The surface this nanobody covered was a helical patch, with charged side chains set among hydrophobic ones, on a DUF7768 domain-containing protein from Eubacteriales. Every structure, and every verdict on whether binding rose, fell or held, came from computation rather than measurement.

The target sequence was: MIYICSPYAGNTEDNTAFARQACGYAIRQGAVPLAPHLLYPQILNDSVPEEREIGIRLGLDILERCEELWICGDRMSAGMKRETAYAKARGIPVRRIPVCEIMGNQTVQELGKGIREGLETSQSHQKNVQLGM

The starting nanobody was: QVQLVESGGGLVQAGGSLRLSCAASGSTITTYDMGWYRQAPGKQRELVAVIYANIVIDYADSVEGRSTISSDNAKNTVYLQLSSLKPEDTAVYYCNANDAKRLNYLGRKHYWGQGTQVTVSS

Computed backbone of the complex, before any changes:
Amino acid sequence: MIYICSPYAGNTEDNTAFARQACGYAIRQGAVPLAPHLLYPQILNDSVPEEREIGIRLGLDILERCEELWICGDRMSAGMKRETAYAKARGIPVRRIPVCEIMGNQTVQELGKGIREGLETSQSHQKNVQLGM
Amino acid sequence: QVQLVESGGGLVQAGGSLRLSCAASGSTITTYDMGWYRQAPGKQRELVAVIYANIVIDYADSVEGRSTISSDNAKNTVYLQLSSLKPEDTAVYYCNANDAKRLNYLGRKHYWGQGTQVTVSS
Repeated sequence: MIYICSPYAGNTEDNTAFARQACGYAIRQGAVPLAPHLLYPQILNDSVPEEREIGIRLGLDILERCEELWICGDRMSAGMKRETAYAKARGIPVRRIPVCEIMGNQTVQELGKGIREGLETSQSHQKNVQLGM
Repeated sequence: QVQLVESGGGLVQAGGSLRLSCAASGSTITTYDMGWYRQAPGKQRELVAVIYANIVIDYADSVEGRSTISSDNAKNTVYLQLSSLKPEDTAVYYCNANDAKRLNYLGRKHYWGQGTQVTVSS
């Protein structure tokens, strides 16, 4: 299992969409991605101190069970710094995955171009939404 | 199982500094999330700072940049350095230990000290 480390706070809509793309990248690499920030903000309120504490502990417990942490994208939020610090202290391998690998030019080209657009994305690019939340 | 004793509180003028200490016994602090909380009269207890799993630190916004939580694992003691103190920092400060490795987060045991009074005069 691979821990997906990416931003959440701030522009949550854009950050959530990016996290889904990072999970898609991990699946294409043959990994099993875990992104707690795609799940727990739907259940826990970070503005409630006790729920924030629970959310942090849940994330660290999941990370402890992961084989690697992937720093996804070019930004490092406060939450990402905490997770990365934990991984390093626990001897969990840390890898950075740049935005260009996550977004992939071929995927955009397949979705938006020519006579083969729907077919080149394995005819299921819209169906990937059914695997989400 | 773990016992916690706070010290280092007192009366200080605004802009001053204090170092709070939390001596633990009965268990090793490295097995807990160790933290400092405070409660002003008539208010609910609030987080000040916490060390999760002896590694990851989080601060309340109200003390960010004015506080430092640290541990001395050999002395089994956690510290809270407060600086640039304001009258609104006046409270009883409590040390807390919470089980860092339990999967049952709702049933996790909190251990509290007796508290130490910090009073900041204007």

At the outset, the binder's CDR2 lay against the helices, its Asp58 pairing with the target's Arg52 and Arg82. Asp33 in CDR1 formed a salt bridge with the target's Arg57.

The first variant changed leucine 103 to tryptophan, and predicted binding stayed about level. Neither side chain made steady contact with the target from this CDR3 position, so the starting design remained the current lead.

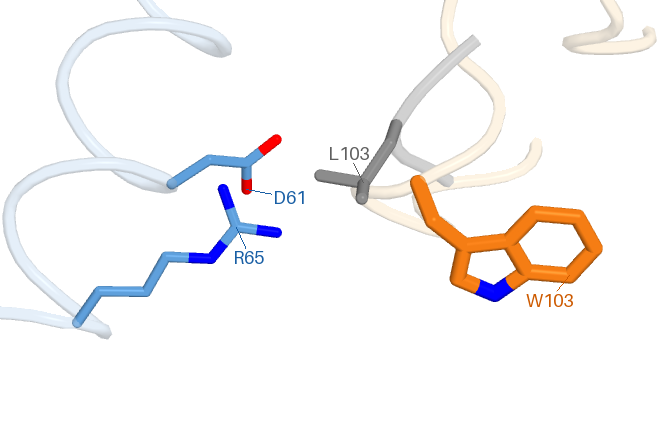
Leucine 103 to tryptophan, with the old side chain gray, the new one orange, and the target's Asp61 and Arg65 blue. Throughout, dashed lines are the polar contacts of just the one model drawn; the text follows the consensus of the predictions, so the two can differ.

Changing arginine 108 to aspartate gave a predicted loss. This CDR3 arginine had sat near the target's Arg57, so reversing its charge might have relieved repulsion. Yet the variant could not be placed reliably, and the old contact did not explain why.

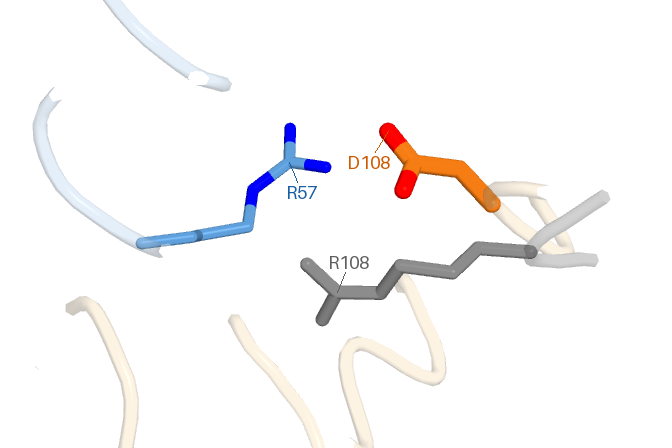
Arginine 108 to aspartate, laid onto the earlier pose, with the target's Arg57.

Tyrosine 52 to phenylalanine, with asparagine 54 to glycine, was computed to be unfavorable. In CDR2, Tyr52 had rested on the target's Glu53 and Ile56, while Asn54 had no steady partner. The new binding mode was uncertain. Glycine may have loosened the loop, but the substitutions were not separated.

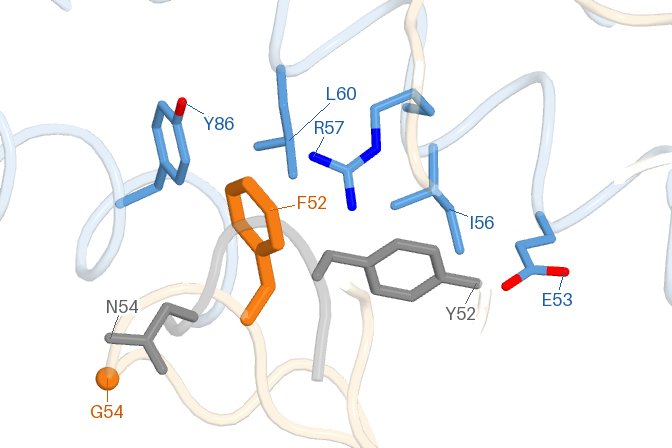
Tyrosine 52 to phenylalanine and asparagine 54 to glycine, with the target's Glu53, Ile56, Arg57, Leu60 and Tyr86.

Tyrosine 52 to leucine, with valine 56 to arginine, brought a large predicted loss. Val56 in CDR2 had nestled against the target's Leu60, Arg82 and Tyr86, and no dependable complex emerged after the change. A long, positive side chain plausibly suited that spot poorly, though losing the ring at 52 could also have mattered.

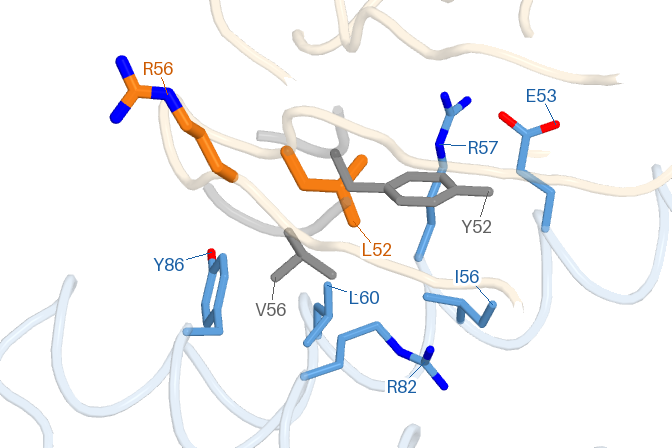
Tyrosine 52 to leucine and valine 56 to arginine, with the target's Glu53, Ile56, Arg57, Leu60, Arg82 and Tyr86.

Asparagine 98 to leucine was computed to be neutral and was not kept. The CDR3 asparagine had made no steady contact, and leucine only grazed the target's Glu53. New packing by the binder's Arg102 and Tyr105 brought no evident benefit.

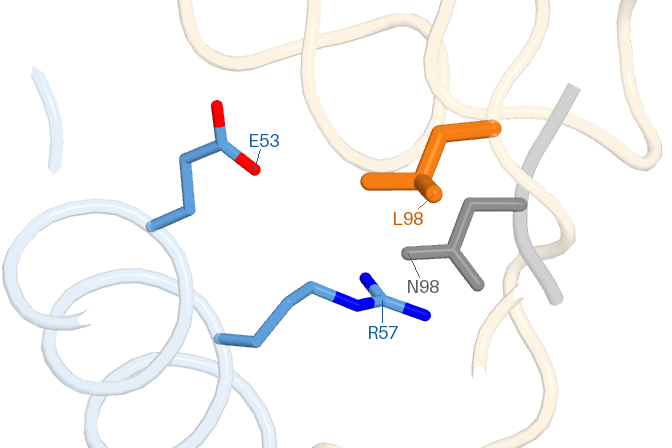
Asparagine 98 to leucine, with the target's Glu53 and Arg57.

Tyrosine 52 to phenylalanine, with asparagine 98 to leucine, produced a predicted gain and became the current lead. Phe52 kept the target's Glu53 and Ile56 and added Arg57 and Leu60. Leu98 also leaned on that arginine, and the binder's Arg102 formed a salt bridge with the target's Asp61. Since Leu98 alone had been neutral, removing the hydroxyl probably helped the ring settle among hydrocarbon groups, although it may have needed the leucine alongside.

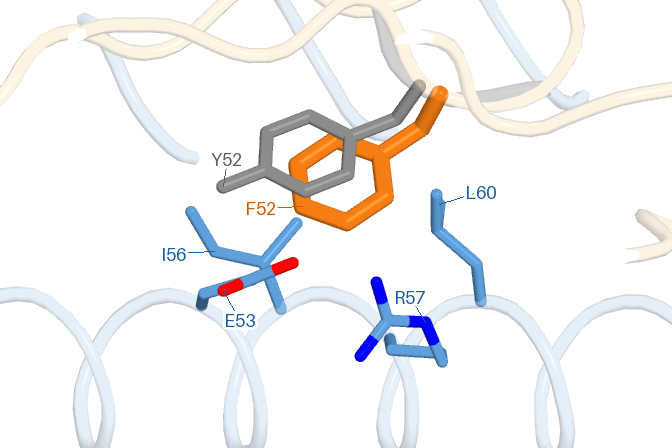
Tyrosine 52 to phenylalanine, with the target's Glu53, Ile56, Arg57 and Leu60.

Isoleucine 55 to leucine, with tyrosine 105 to phenylalanine, was computed to be strongly unfavorable. Ile55 in CDR2 had covered the target's Tyr86, Ala89 and Arg90, and Tyr105 in CDR3 had met the target's Asp61. The variant had no trustworthy pose. Altered branching, the missing hydroxyl or both could have been responsible, conservative as each looked.

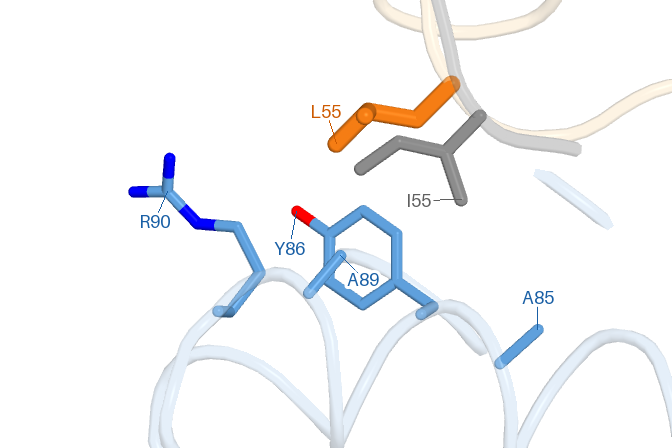
Isoleucine 55 to leucine, with the target's Ala85, Tyr86, Ala89 and Arg90.

Alanine 53 to serine was computed to be favorable and was carried forward. The CDR2 alanine had merely brushed the target's Tyr86, whereas serine hydrogen-bonded to the target's Arg57. A small hydroxyl suits an arginine's hydrogen-bond donors, and this bond, with new packing on the target's Glu53, apparently outweighed the loss of the binder's Tyr37 hydrogen bond and Arg102 salt bridge.

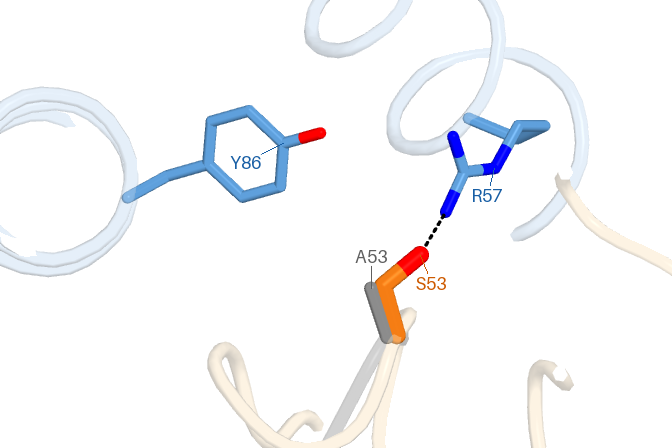
Alanine 53 to serine, with the target's Arg57 and Tyr86.

Next came aspartate 33 to methionine with isoleucine 55 to tryptophan, a large predicted loss. No reliable placement was found. Methionine could not replace the salt bridge to the target's Arg57, and tryptophan may have crowded the helix around the target's Ala89. Either could have sufficed.

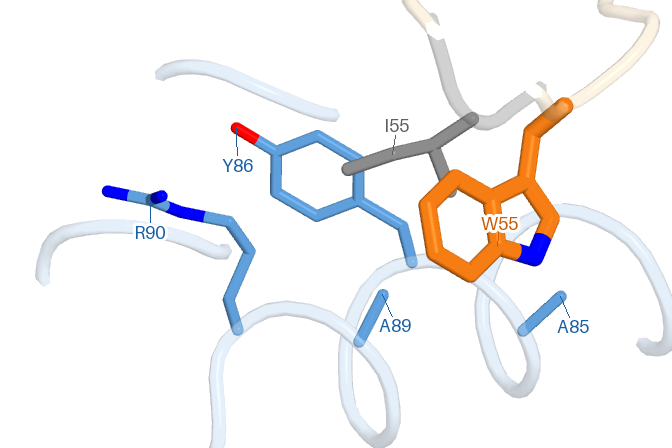
Isoleucine 55 to tryptophan, laid onto the earlier pose, with the target's Ala85, Tyr86, Ala89 and Arg90.

Phenylalanine 52 to tryptophan led to a predicted loss. The larger ring still touched the target's Glu53, Ile56 and Leu60 but gave up Arg57. The binder shifted, and despite some new contacts, its framework Leu47 came away from the target's Pro49 and Glu53. The indole was probably too big for the existing fit.

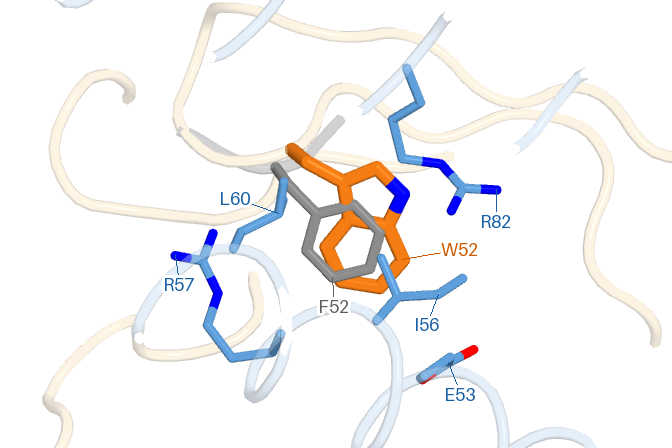
Phenylalanine 52 to tryptophan, with the target's Glu53, Ile56, Arg57, Leu60 and Arg82.

Aspartate 33 to leucine, with tyrosine 105 to serine, was computed to be highly unfavorable. The complex could not be modelled with confidence. In the current lead, Tyr105 only skimmed the target's Ile54, so losing the charge pair with the target's Arg57 seemed the likelier cause, though Asp33 was never changed alone.

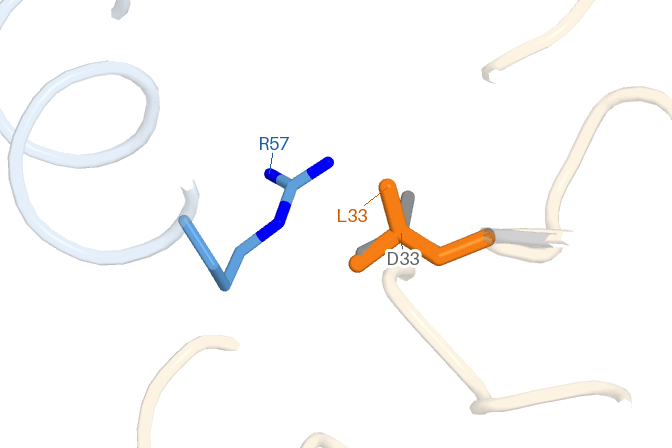
Aspartate 33 to leucine, laid onto the earlier pose, with the target's Arg57.

Isoleucine 57 to threonine, with tyrosine 105 to leucine, left predicted binding essentially unchanged, and neither was retained. Both side chains at CDR2 position 57 scarcely reached the target's Arg82. Leu105 found a hydrophobic partner in the target's Leu58, but the binder's Arg108 lost a salt bridge it had by then formed with the target's Asp61, perhaps an even trade.

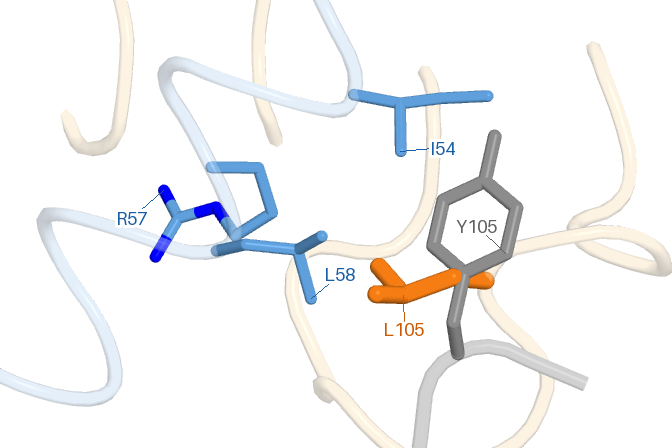
Tyrosine 105 to leucine, with the target's Ile54, Arg57 and Leu58.

Arginine 108 to valine made little computed difference, so the current lead stood. Valine had no steady contact, and the binder moved. Repulsion from the target's Arg57 and attraction to its Asp61 vanished together and may have cancelled. With arginine dispensable here, the earlier loss with aspartate perhaps reflected an acid placed near that Asp61.

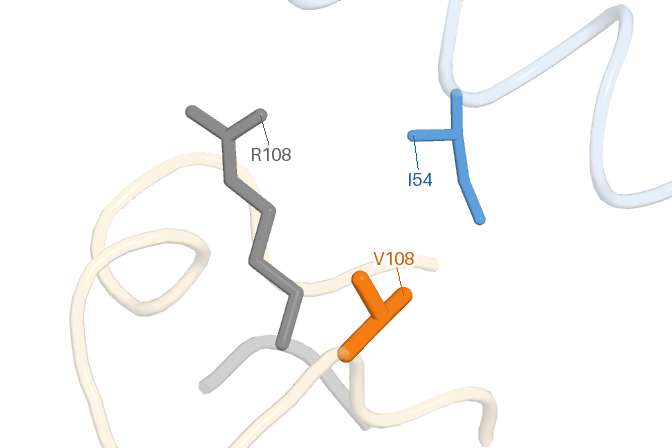
Arginine 108 to valine, the old binder laid onto the new pose, with the target's Ile54.

Alanine 100 to valine yielded a predicted gain and joined the current lead. The CDR3 alanine had made glancing contact with the target's Arg57 and Asp61. Valine pressed against that arginine, its extra methyl groups presumably covering more of the long side chain. The binder's Tyr37 also regained its hydrogen bond to the target's Glu53.

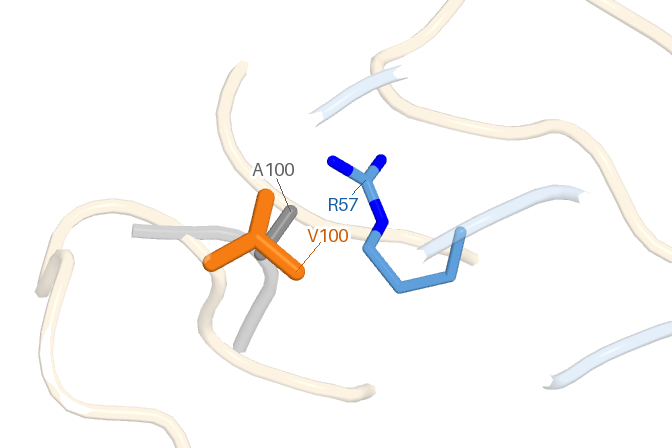
Alanine 100 to valine, with the target's Arg57.

Lysine 101 to glycine, with arginine 102 to serine, was computed to be favorable, and both were kept. Neither CDR3 position held the target steadily before or after, so direct contacts offered no explanation. The binder's Tyr105 gained packing on the target's Arg65, while its Val56 left the target's Leu60. A more flexible, less positive loop may have seated better.

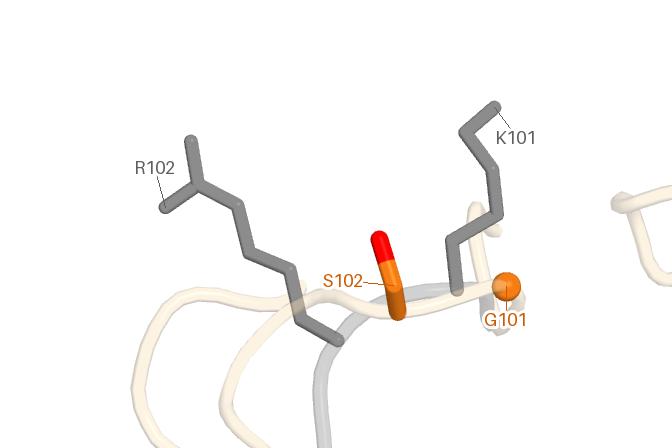
Lysine 101 to glycine and arginine 102 to serine, with no target residue near enough to draw.

Valine 56 to alanine caused a large predicted loss. Valine had fitted against the target's Arg82 and Tyr86, which alanine hardly reached. Removing the two methyl groups probably left a gap beneath CDR2.

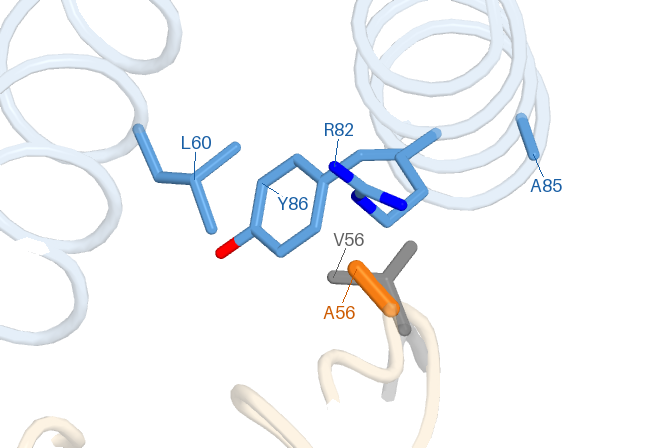
Valine 56 to alanine, with the target's Leu60, Arg82, Ala85 and Tyr86.

The best design overall therefore carried Phe52, Ser53, Leu98, Val100, Gly101 and Ser102. It showed a large predicted gain over the start, with a confidently modelled interface.

Its sequence was: QVQLVESGGGLVQAGGSLRLSCAASGSTITTYDMGWYRQAPGKQRELVAVIFSNIVIDYADSVEGRSTISSDNAKNTVYLQLSSLKPEDTAVYYCNALDVGSLNYLGRKHYWGQGTQVTVSS

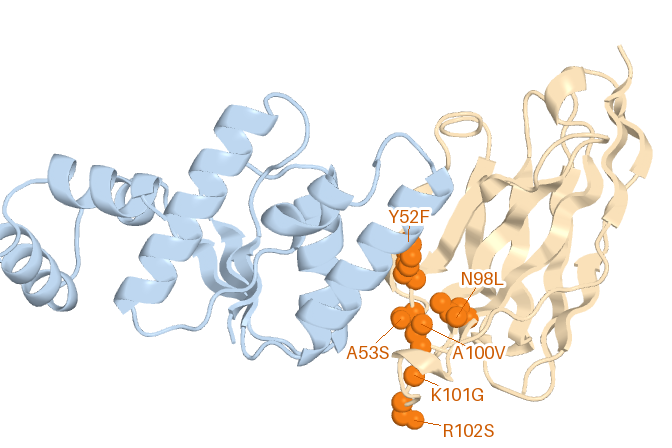
The final complex, with the target pale blue, the binder pale orange and the changed side chains as orange spheres.

So what did this target want? The predictions favored surrounding its Arg57 with an acid at binder position 33, a small hydrogen-bonding group at 53 and hydrophobic side chains at 52 and 100. Phenylalanine did best at 52, in company with Leu98. They also favored keeping the branched Ile55 and Val56 against the helix bearing the target's Tyr86, and Asp58 paired with the target's Arg52 and Arg82. Framework Tyr37 and Leu47 covered the region around the target's Glu53, while Tyr105 reached the target's Asp61 and Arg65 from a loop with small residues at 101 and 102.

The predictions disfavored tryptophan at binder position 52, alanine at 56 and aspartate at 108. Every variant that replaced Asp33 or Ile55, or put arginine at 56, also suffered a large predicted loss, though each carried a second substitution that may have shared the blame.